A binder for BshB2, a bacillithiol biosynthesis deacetylase from Bacillota, faces a chemically mixed site. Histidines and aspartates lie near hydrophobic side chains, and the surrounding loops carry several arginines. Covering such a surface means displacing water from polar and nonpolar groups alike, and the problem is to make that exchange worthwhile.

The target sequence is: MKEHVLVIMPHPDDETFAVGGTIALYAQRGVPVTYVCGTRGEMGRRMGRPPFATRESLPGLREKELREACRILGITDLRFLGLWDKTVEFEDPEALAARLKAIIEEIRPSLIITYHPDYSVHPDHMALGRATVRAVAQLPPDRRPPVHTRAFGKASAVLGEPDLVVDVRPVWETKLAAIRAHRSQSALVLADDDPEAQERLRRDRTQEAYYVWKFKD

The starting design, a helical minibinder of 68 residues, is: SLPSKKEVIRILQRYLNASDDPEQRREIRRMIEKLEASEDPTVSEDEVMEVAEILGLYDFLYNKFLGN

Structure prediction before any mutation:
């Protein structure tokens, strides 16, 4: 059976910060990975003196960073939904699900990775996760790929232990390089002259844990 | 596990030094003062979320401090 992983998340950097190790492991095995990114991160803050980007130039900068991160992780197919940052929750859920279903039917992925519909910390995460599981639920049950979800916040207290834990230590250097490619998001958190900040991240972020979505029918 | 107050304040200070947005600078200063006034050596989940909103770094800070 041919494998093809489809990642569906709302912002440039989600693919790296939330699931970059998982992606790199699949890509090293020669598995094609498609990333469907909801937005171009339009509402991110500009930093610097002078600022590194204007409001108008920021989406272009973040797209450039995302394309470099994709090259590093081994994502070979990057697509944008053209939604606006911080507004994904206001999209018509049926229309959004229909768009995602069309992509799923085109790609016929062996695995979908997204955010948990109910347990994340950003409304865009949950909105796109909900649209994804809605789209898959419209497929016949025997044609549904598994949906692995990243959950945050109160997830462990409510959902219990993760269904799947991926050890990302073998690809940590690849993940770190992708984190650094998102320079507008990472540079001040991972200062080049602060190796202890980098070591804490390596020490504390050795896993990517998932809850497998269970369809009721 | 909850993040160290010292580490979060260090990140906030880097952003304060880099920002030329007066409103963001005021928000960052207020947050540093709030954390410095607390006797808790850690930062609560609600406070991490507030910092992430102030800095516009939801995905990165959340994954750094609150991810599994």
């Amino acid at each position: 059976m041919k494998e093809h992983v489809l990642v569906i998340m709302p912002h440039p950097d989600d693919e790296t910060f939330a699931v970059g190790g998982t992606i790199a492991l699949y890509a090293q095995r020669g598995v094609p990975v498609t990333y469907v990114c909801g937005t171009r991160g339009e509402m991110g803050r500009r930093m610097g003196r002078p600022p590194f980007a204007t409001r108008e130039s920021l989406p272009g900068l973040r797209e450039k960073e995302l394309r470099e991160a994709c090259r590093i992780l081994g994502i070979t197919d990057l697509r944008f939904l053209g939604l606006w940052d911080k507004t994904v929750e206001f999209e018509d859920p049926e229309a959004l699900a229909a768009r995602l279903k069309a992509i799923i039917e085109e790609i016929r992925p062996s695995l979908i990775i997204t955010y948990h519909p109910d347990y994340s910390v950003h409304p865009d995460h949950m909105a796109l996760g909900r649209a994804t599981v809605r789209a898959v639920a419209q497929l016949p049950p025997d044609r549904r790929p598994p949906v692995h979800t990243r959950a945050f916040g109160k997830a462990s207290a409510v959902l219990g232990e993760p269904d799947l834990v991926v050890d990302v230590r073998p690809v940590w250097e690849t993940k770190l390089a992708a984190i650094r490619a998102h320079r507008s998001q990472s540079a001040l958190v991972l200062a080049d002259d602060d190796p202890e900040a980098q070591e804490r991240l390596r020490r504390d972020r050795t896993q990517e844990a998932y809850y497998v979505w269970k369809f009721k029918d | 596990s909850l993040p160290s107050k010292k580490e979060v304040i260090r990140i906030l200070q880097r952003y304060l030094n880099a920002s030329d947005d007066p409103e963001q600078r005021r928000e960052i200063r207020r947050m540093i003062e709030k954390l410095e006034a607390s006797e808790d050596p850690t930062v609560s989940e609600d406070e991490v979320m507030e910092v992430a909103e102030i800095l516009g770094l939801y995905d990165f800070l959340y994954n750094k401090f609150l991810g599994n």

Every structure here is computed, and every outcome comes from comparing modelled interfaces rather than from measurement. Each trial edits the current lead, the best binder so far, and is judged against it.

The first trial puts threonine in place of Ser19, in the loop after the binder's first helix, and the edit is predicted to be tolerated, with no real change. Either residue hydrogen bonds to the target's Arg49 through its backbone, which may be why the side chain matters little. Threonine adds a contact with the target's Met47, but the starting design remains the current lead.

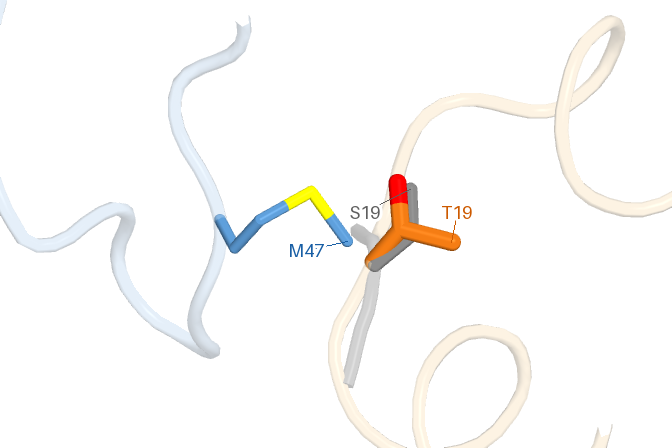
Threonine in place of Ser19 near target Met47, with the old side chain in gray, the new one in orange and the target in blue. Here and below, any dashes link polar atoms that lie close in one sampled model; the discussion ignores those that don't recur across predictions.

Serine in place of Asp59 and leucine in place of Tyr62, both in the fourth helix, are together predicted to be advantageous. Asp59 holds a negative charge close to the target's Asp13 and Asp14, whereas the neutral serine hydrogen bonds to Asp14. Leucine keeps the tyrosine's contact with target Val121 but gives up those with Phe152 and Gly153. Relief of charge repulsion is a plausible explanation, although the trial cannot separate the edits. Both are carried forward.

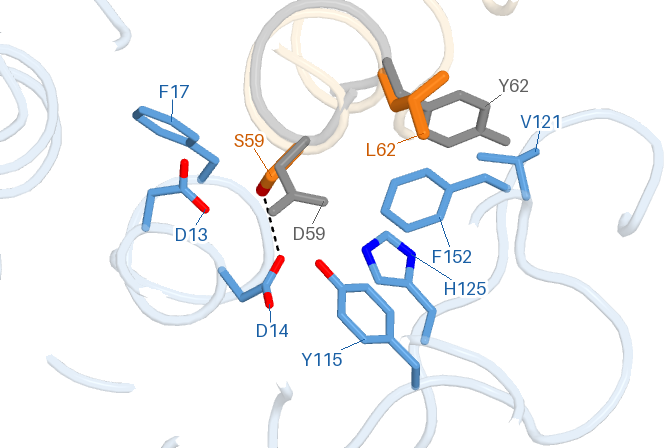
Serine in place of Asp59 and leucine in place of Tyr62, with target Asp13, Asp14, Val121, His125 and Phe152.

Phenylalanine in place of Arg14, in the first helix, is predicted to be harmful. The arginine forms salt bridges with the target's Asp193 and Asp194 and a hydrogen bond to its Leu188 backbone. The ring still rests against Leu188 but can replace none of those polar interactions, which suggests that this acidic stretch suits a positive partner. Arg14 stays.

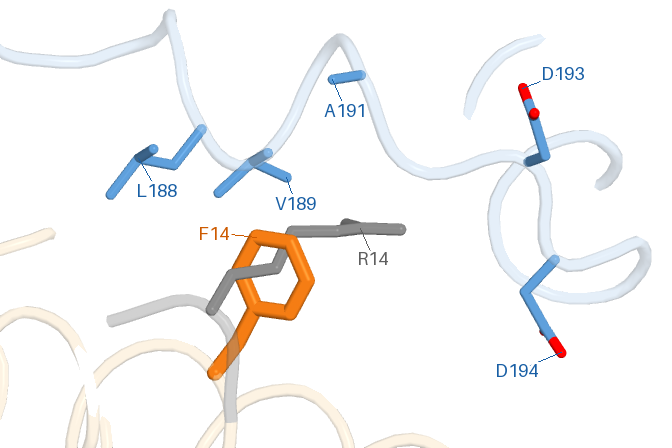
Phenylalanine in place of Arg14, beside target Leu188, Ala191, Asp193 and Asp194.

The next trial combines valine in place of Leu2 with leucine in place of Phe60, and it is predicted to be harmless but no improvement. Position 2, in the opening loop, has no consistent partner either way. In the fourth helix, Leu60 still meets the target's Phe17, Ser186 and Val189, though it loses Ile179 and Leu190. A smaller hydrophobic side chain apparently suffices here. The current lead is unchanged.

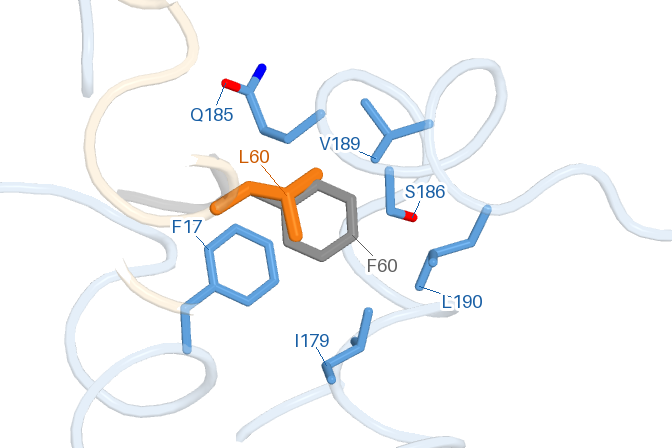
Leucine in place of Phe60, among target Phe17, Ile179, Ser186, Val189 and Leu190.

Isoleucine in place of Phe65, further along the fourth helix, is predicted to be severely damaging. The phenylalanine only grazes the target's Arg205, yet the edited binder cannot be placed on the target with any certainty. The contacts do not explain so large an effect. A side chain that branches close to the backbone might unsettle the helix, but that is conjecture. The edit is dropped.

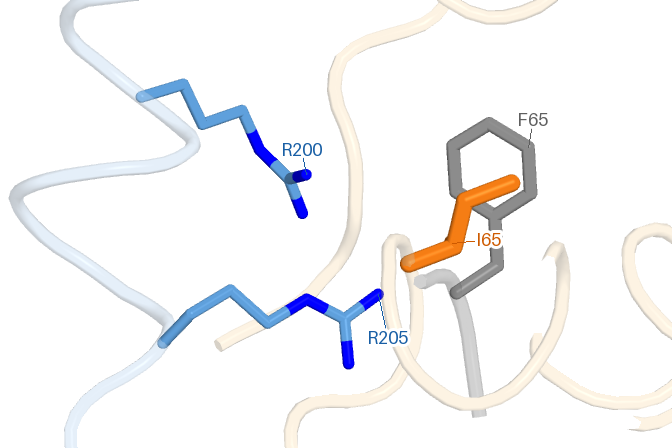
Isoleucine in place of Phe65, near target Arg200 and Arg205.

At the neighbouring position, phenylalanine in place of Lys64 is predicted to be helpful. The lysine touches the target's Val189 and makes a backbone hydrogen bond to Arg205. The ring spreads over a much broader patch of the target, formed by Phe17, Val189, Leu190, Ala197, Arg200 and Leu201. Covering this largely nonpolar surface with an uncharged side chain probably accounts for the gain, and Phe64 joins the current lead.

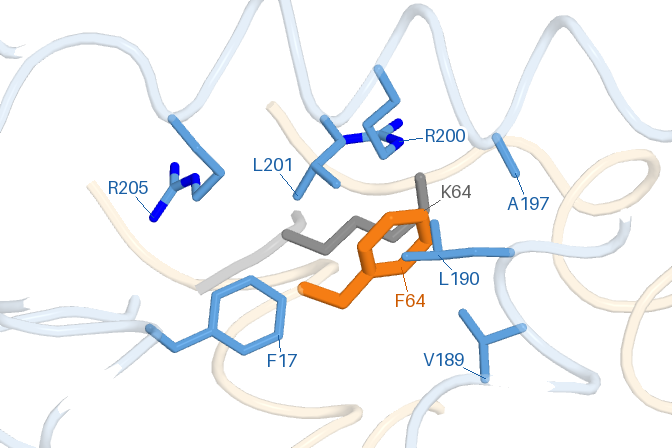
Phenylalanine in place of Lys64, with target Phe17, Val189, Leu190, Ala197, Arg200 and Leu201.

Pairing valine in place of Ile11 with histidine in place of Leu66 is predicted to be damaging. In the first helix, the shorter valine loses the isoleucine's contact with target Val189. In the fourth, position 66 trades a backbone hydrogen bond with target Gly153 for one with Arg205, while the binder's Phe64 loses touch with target Phe17 and Ala197. Either edit could be responsible, and neither is kept.

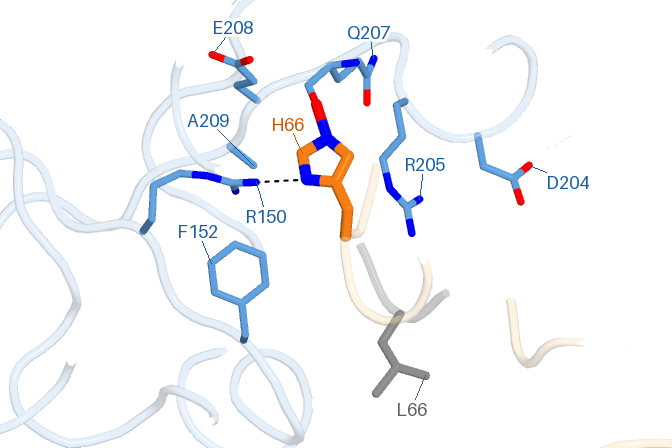
Histidine in place of Leu66, with the old binder laid onto the new pose, near target Arg150, Phe152 and Arg205.

Alanine in place of Phe64, along with serine in place of Phe65, is predicted to be very harmful. The broad hydrophobic contact of Phe64 disappears, as does the contact between Phe65 and target Arg200. The small replacements merely brush the target around Asp204, and the binder shifts position. Lost nonpolar packing is a likely cause, though each edit's share is unknown. Both rings stay.

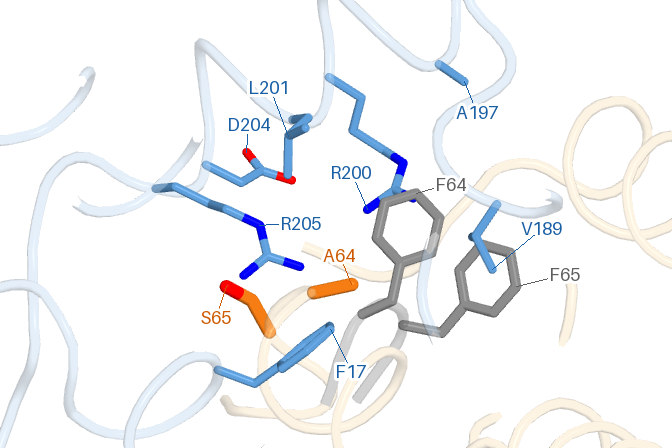
Alanine in place of Phe64 and serine in place of Phe65, with target Phe17, Val189, Arg200, Asp204 and Arg205.

A trial with glutamine in place of Phe60 and tyrosine in place of Phe65 is predicted to be harmful. Glutamine hydrogen bonds to the backbone of target Gln185 and still touches Phe17, but gives up Ile179, Ser186 and Val189. The binder settles differently, with its Tyr65 against target Val189 rather than Arg200. The new hydrogen bond may be poor compensation for the lost packing, although the tyrosine could also contribute. The pair is set aside.

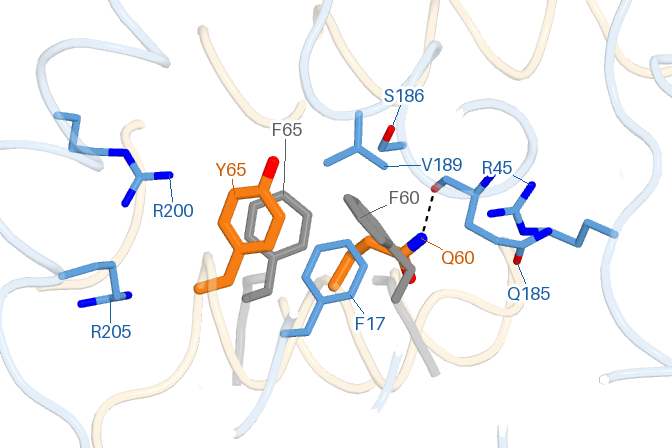
Glutamine in place of Phe60 and tyrosine in place of Phe65, near target Phe17, Gln185, Val189 and Arg200.

Threonine in place of Tyr58 comes with leucine in place of Gly67, a combination predicted to be advantageous. At the start of the fourth helix, threonine sits against target His122 just as tyrosine does. In the loop beyond that helix, glycine offers only a backbone hydrogen bond to target Arg205, whereas leucine reaches the target's Phe17, Ala18, Arg150 and Phe152. That added packing is the more visible explanation, but it is not tested alone. Both edits enter the current lead.

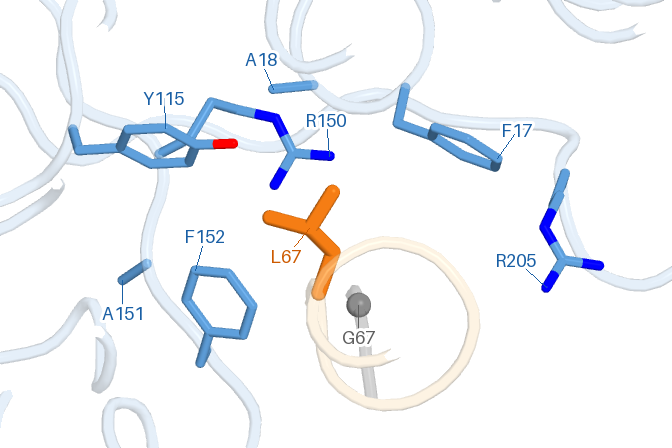
Leucine in place of Gly67, with target Phe17, Ala18, Arg150 and Phe152.

Tyrosine in place of Phe60 and tryptophan in place of Leu67 are jointly predicted to be highly damaging. The binder moves, and its residue 60 leaves target Gln185, Ser186 and Val189 to hydrogen bond with the backbone of Phe17 and Ala18. Tryptophan loses the leucine's packing and makes just a backbone hydrogen bond to target Arg205. The added hydroxyl, the bulkier ring or both may not fit the earlier arrangement. Neither is retained.

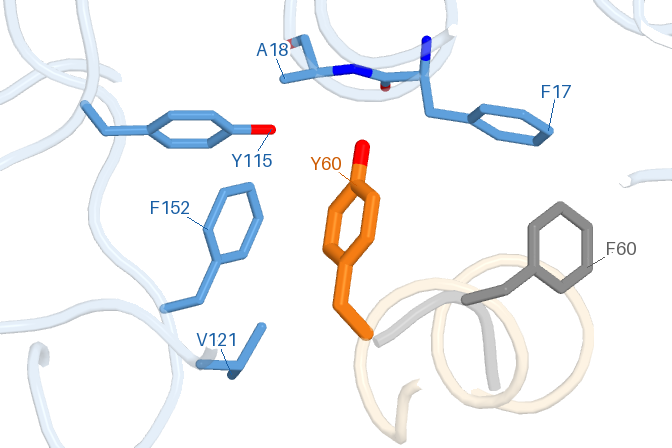
Tyrosine in place of Phe60, with the old binder laid onto the new pose, beside target Phe17, Ala18, Val121 and Phe152.

Back in the first helix, tyrosine in place of Arg10 is predicted to be damaging. The arginine has no stable target contact in the current lead, and the tyrosine gains one with Asp194, so direct contacts leave the result unexplained. Elsewhere, the binder's Arg14 loses its hydrogen bond to target Val189, and its Leu67 parts from target Phe17. Positive charge may be useful near this acidic region even without a fixed partner. Arg10 stays.

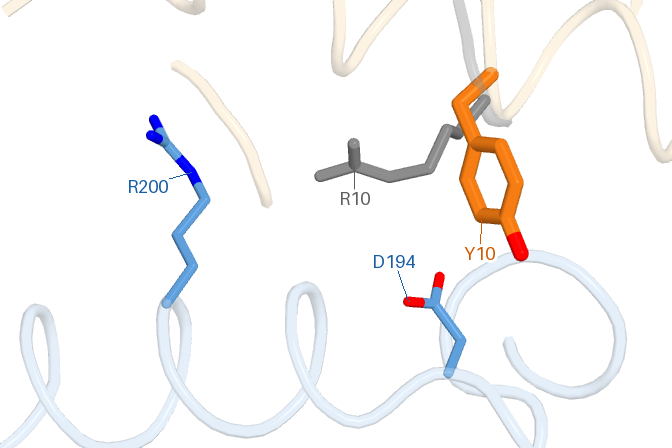
Tyrosine in place of Arg10, near target Asp194 and Arg200.

Leucine in place of Phe64, with methionine in place of Leu67, is predicted to be tolerated, leaving the design about level. Leu64 keeps contact with target Phe17 and Leu190 while losing Val189 and Leu201. Met67 covers the target's Ala18, Arg150 and Phe152 much as leucine does. Both positions seem to accept more than one sizeable hydrophobic side chain, but the current lead stands.

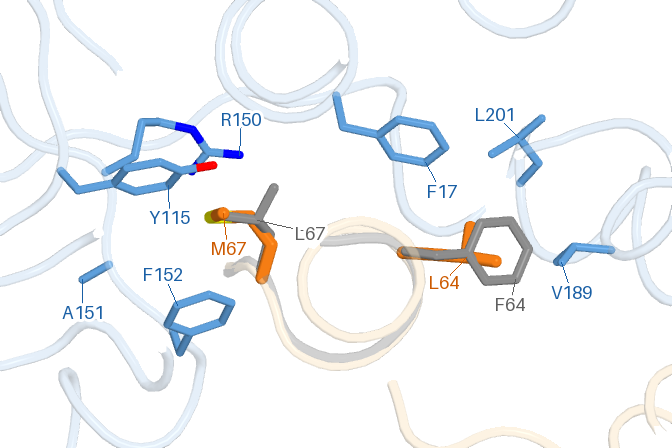
Methionine in place of Leu67 and leucine in place of Phe64, among target Phe17, Arg150, Phe152, Val189 and Leu201.

Two loop edits, glutamine in place of Ser38 and valine in place of Leu57, are predicted to be helpful as a pair. Position 38 has no lasting contact before or after, and valine lies against target Gln185 as leucine does, so the local contacts offer no clear reason. Further away, the binder's Glu45 gains a hydrogen bond to the backbone of target Lys154 and its Phe64 regains target Ala197, while some other packing is lost. Both edits are carried forward.

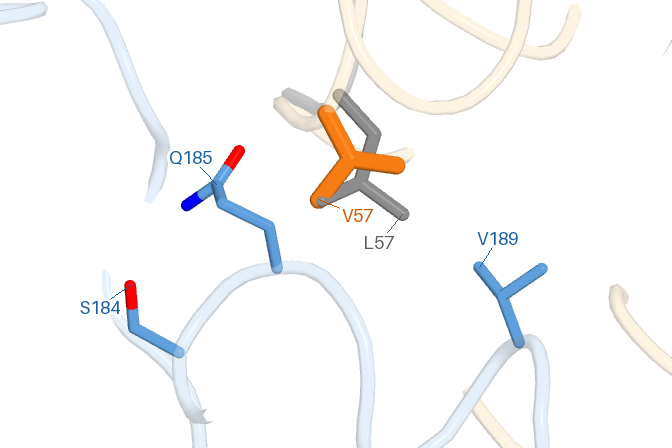
Valine in place of Leu57, beside target Ser184, Gln185 and Val189.

Phenylalanine in place of Tyr15 and phenylalanine in place of Met49 are predicted to be harmless, with no net gain. In the first helix, Phe15 keeps the tyrosine's contacts with target Met47, Leu188 and Val189, suggesting that the hydroxyl is dispensable. In the third, Phe49 settles against target Val121, His122 and Pro123, which methionine only skims. Despite that closer contact, the edits are not adopted.

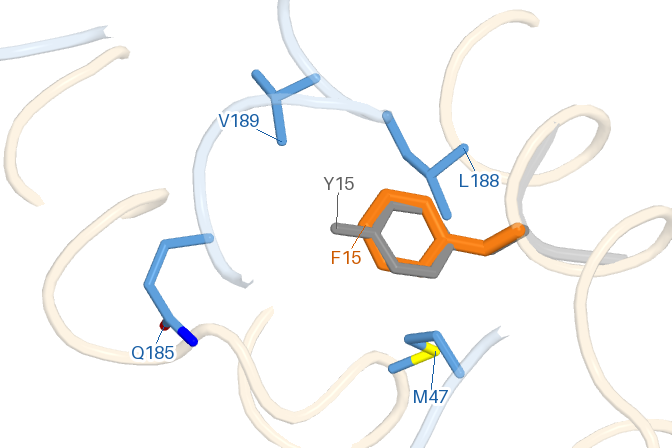
Phenylalanine in place of Tyr15, with target Met47, Leu188 and Val189.

The best design overall therefore carries Gln38, Val57, Thr58, Ser59, Leu62, Phe64 and Leu67. It is predicted to be far better than the start, and its interface is modelled with confidence.

Its sequence is: SLPSKKEVIRILQRYLNASDDPEQRREIRRMIEKLEAQEDPTVSEDEVMEVAEILGVTSFLLNFFLLN

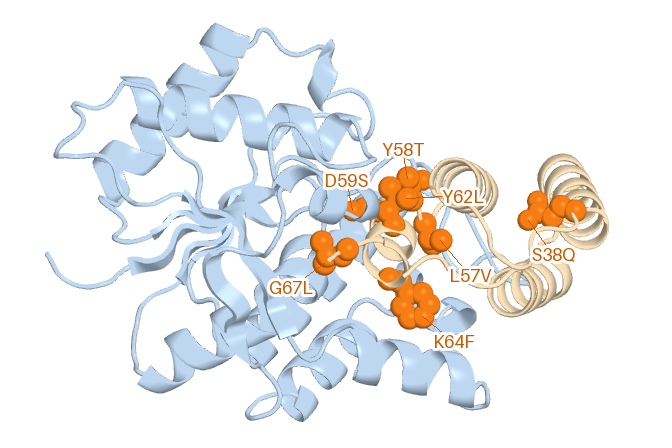
The whole final complex, with the target in pale blue, the binder in pale orange and the side chains that differ from the start as orange spheres.

Against this target, the predictions favor an interface carried by the binder's fourth helix and the loop after it. Positions 60, 64 and 67 suit sizeable hydrophobic side chains facing the surface around target Phe17, Phe152 and Val189: phenylalanine or leucine at 60 and 64, and leucine or methionine at 67. Beside target Asp13 and Asp14, they favor a small, neutral hydrogen bonding residue at binder position 59, tested only together with Leu62. On the binder's first helix, they favor arginine at 10 and 14, near the acidic stretch around target Asp194, and accept either tyrosine or phenylalanine at 15.

The predictions argue against trading those arginines for aromatic rings, and against replacing the binder's Phe65, since every design without it fares worse despite its modest contacts. On the less certain evidence of paired edits, they also disfavor a negative charge at 59, a polar group at 60, a tiny side chain at 64, tryptophan at 67, and valine at 11 combined with histidine at 66.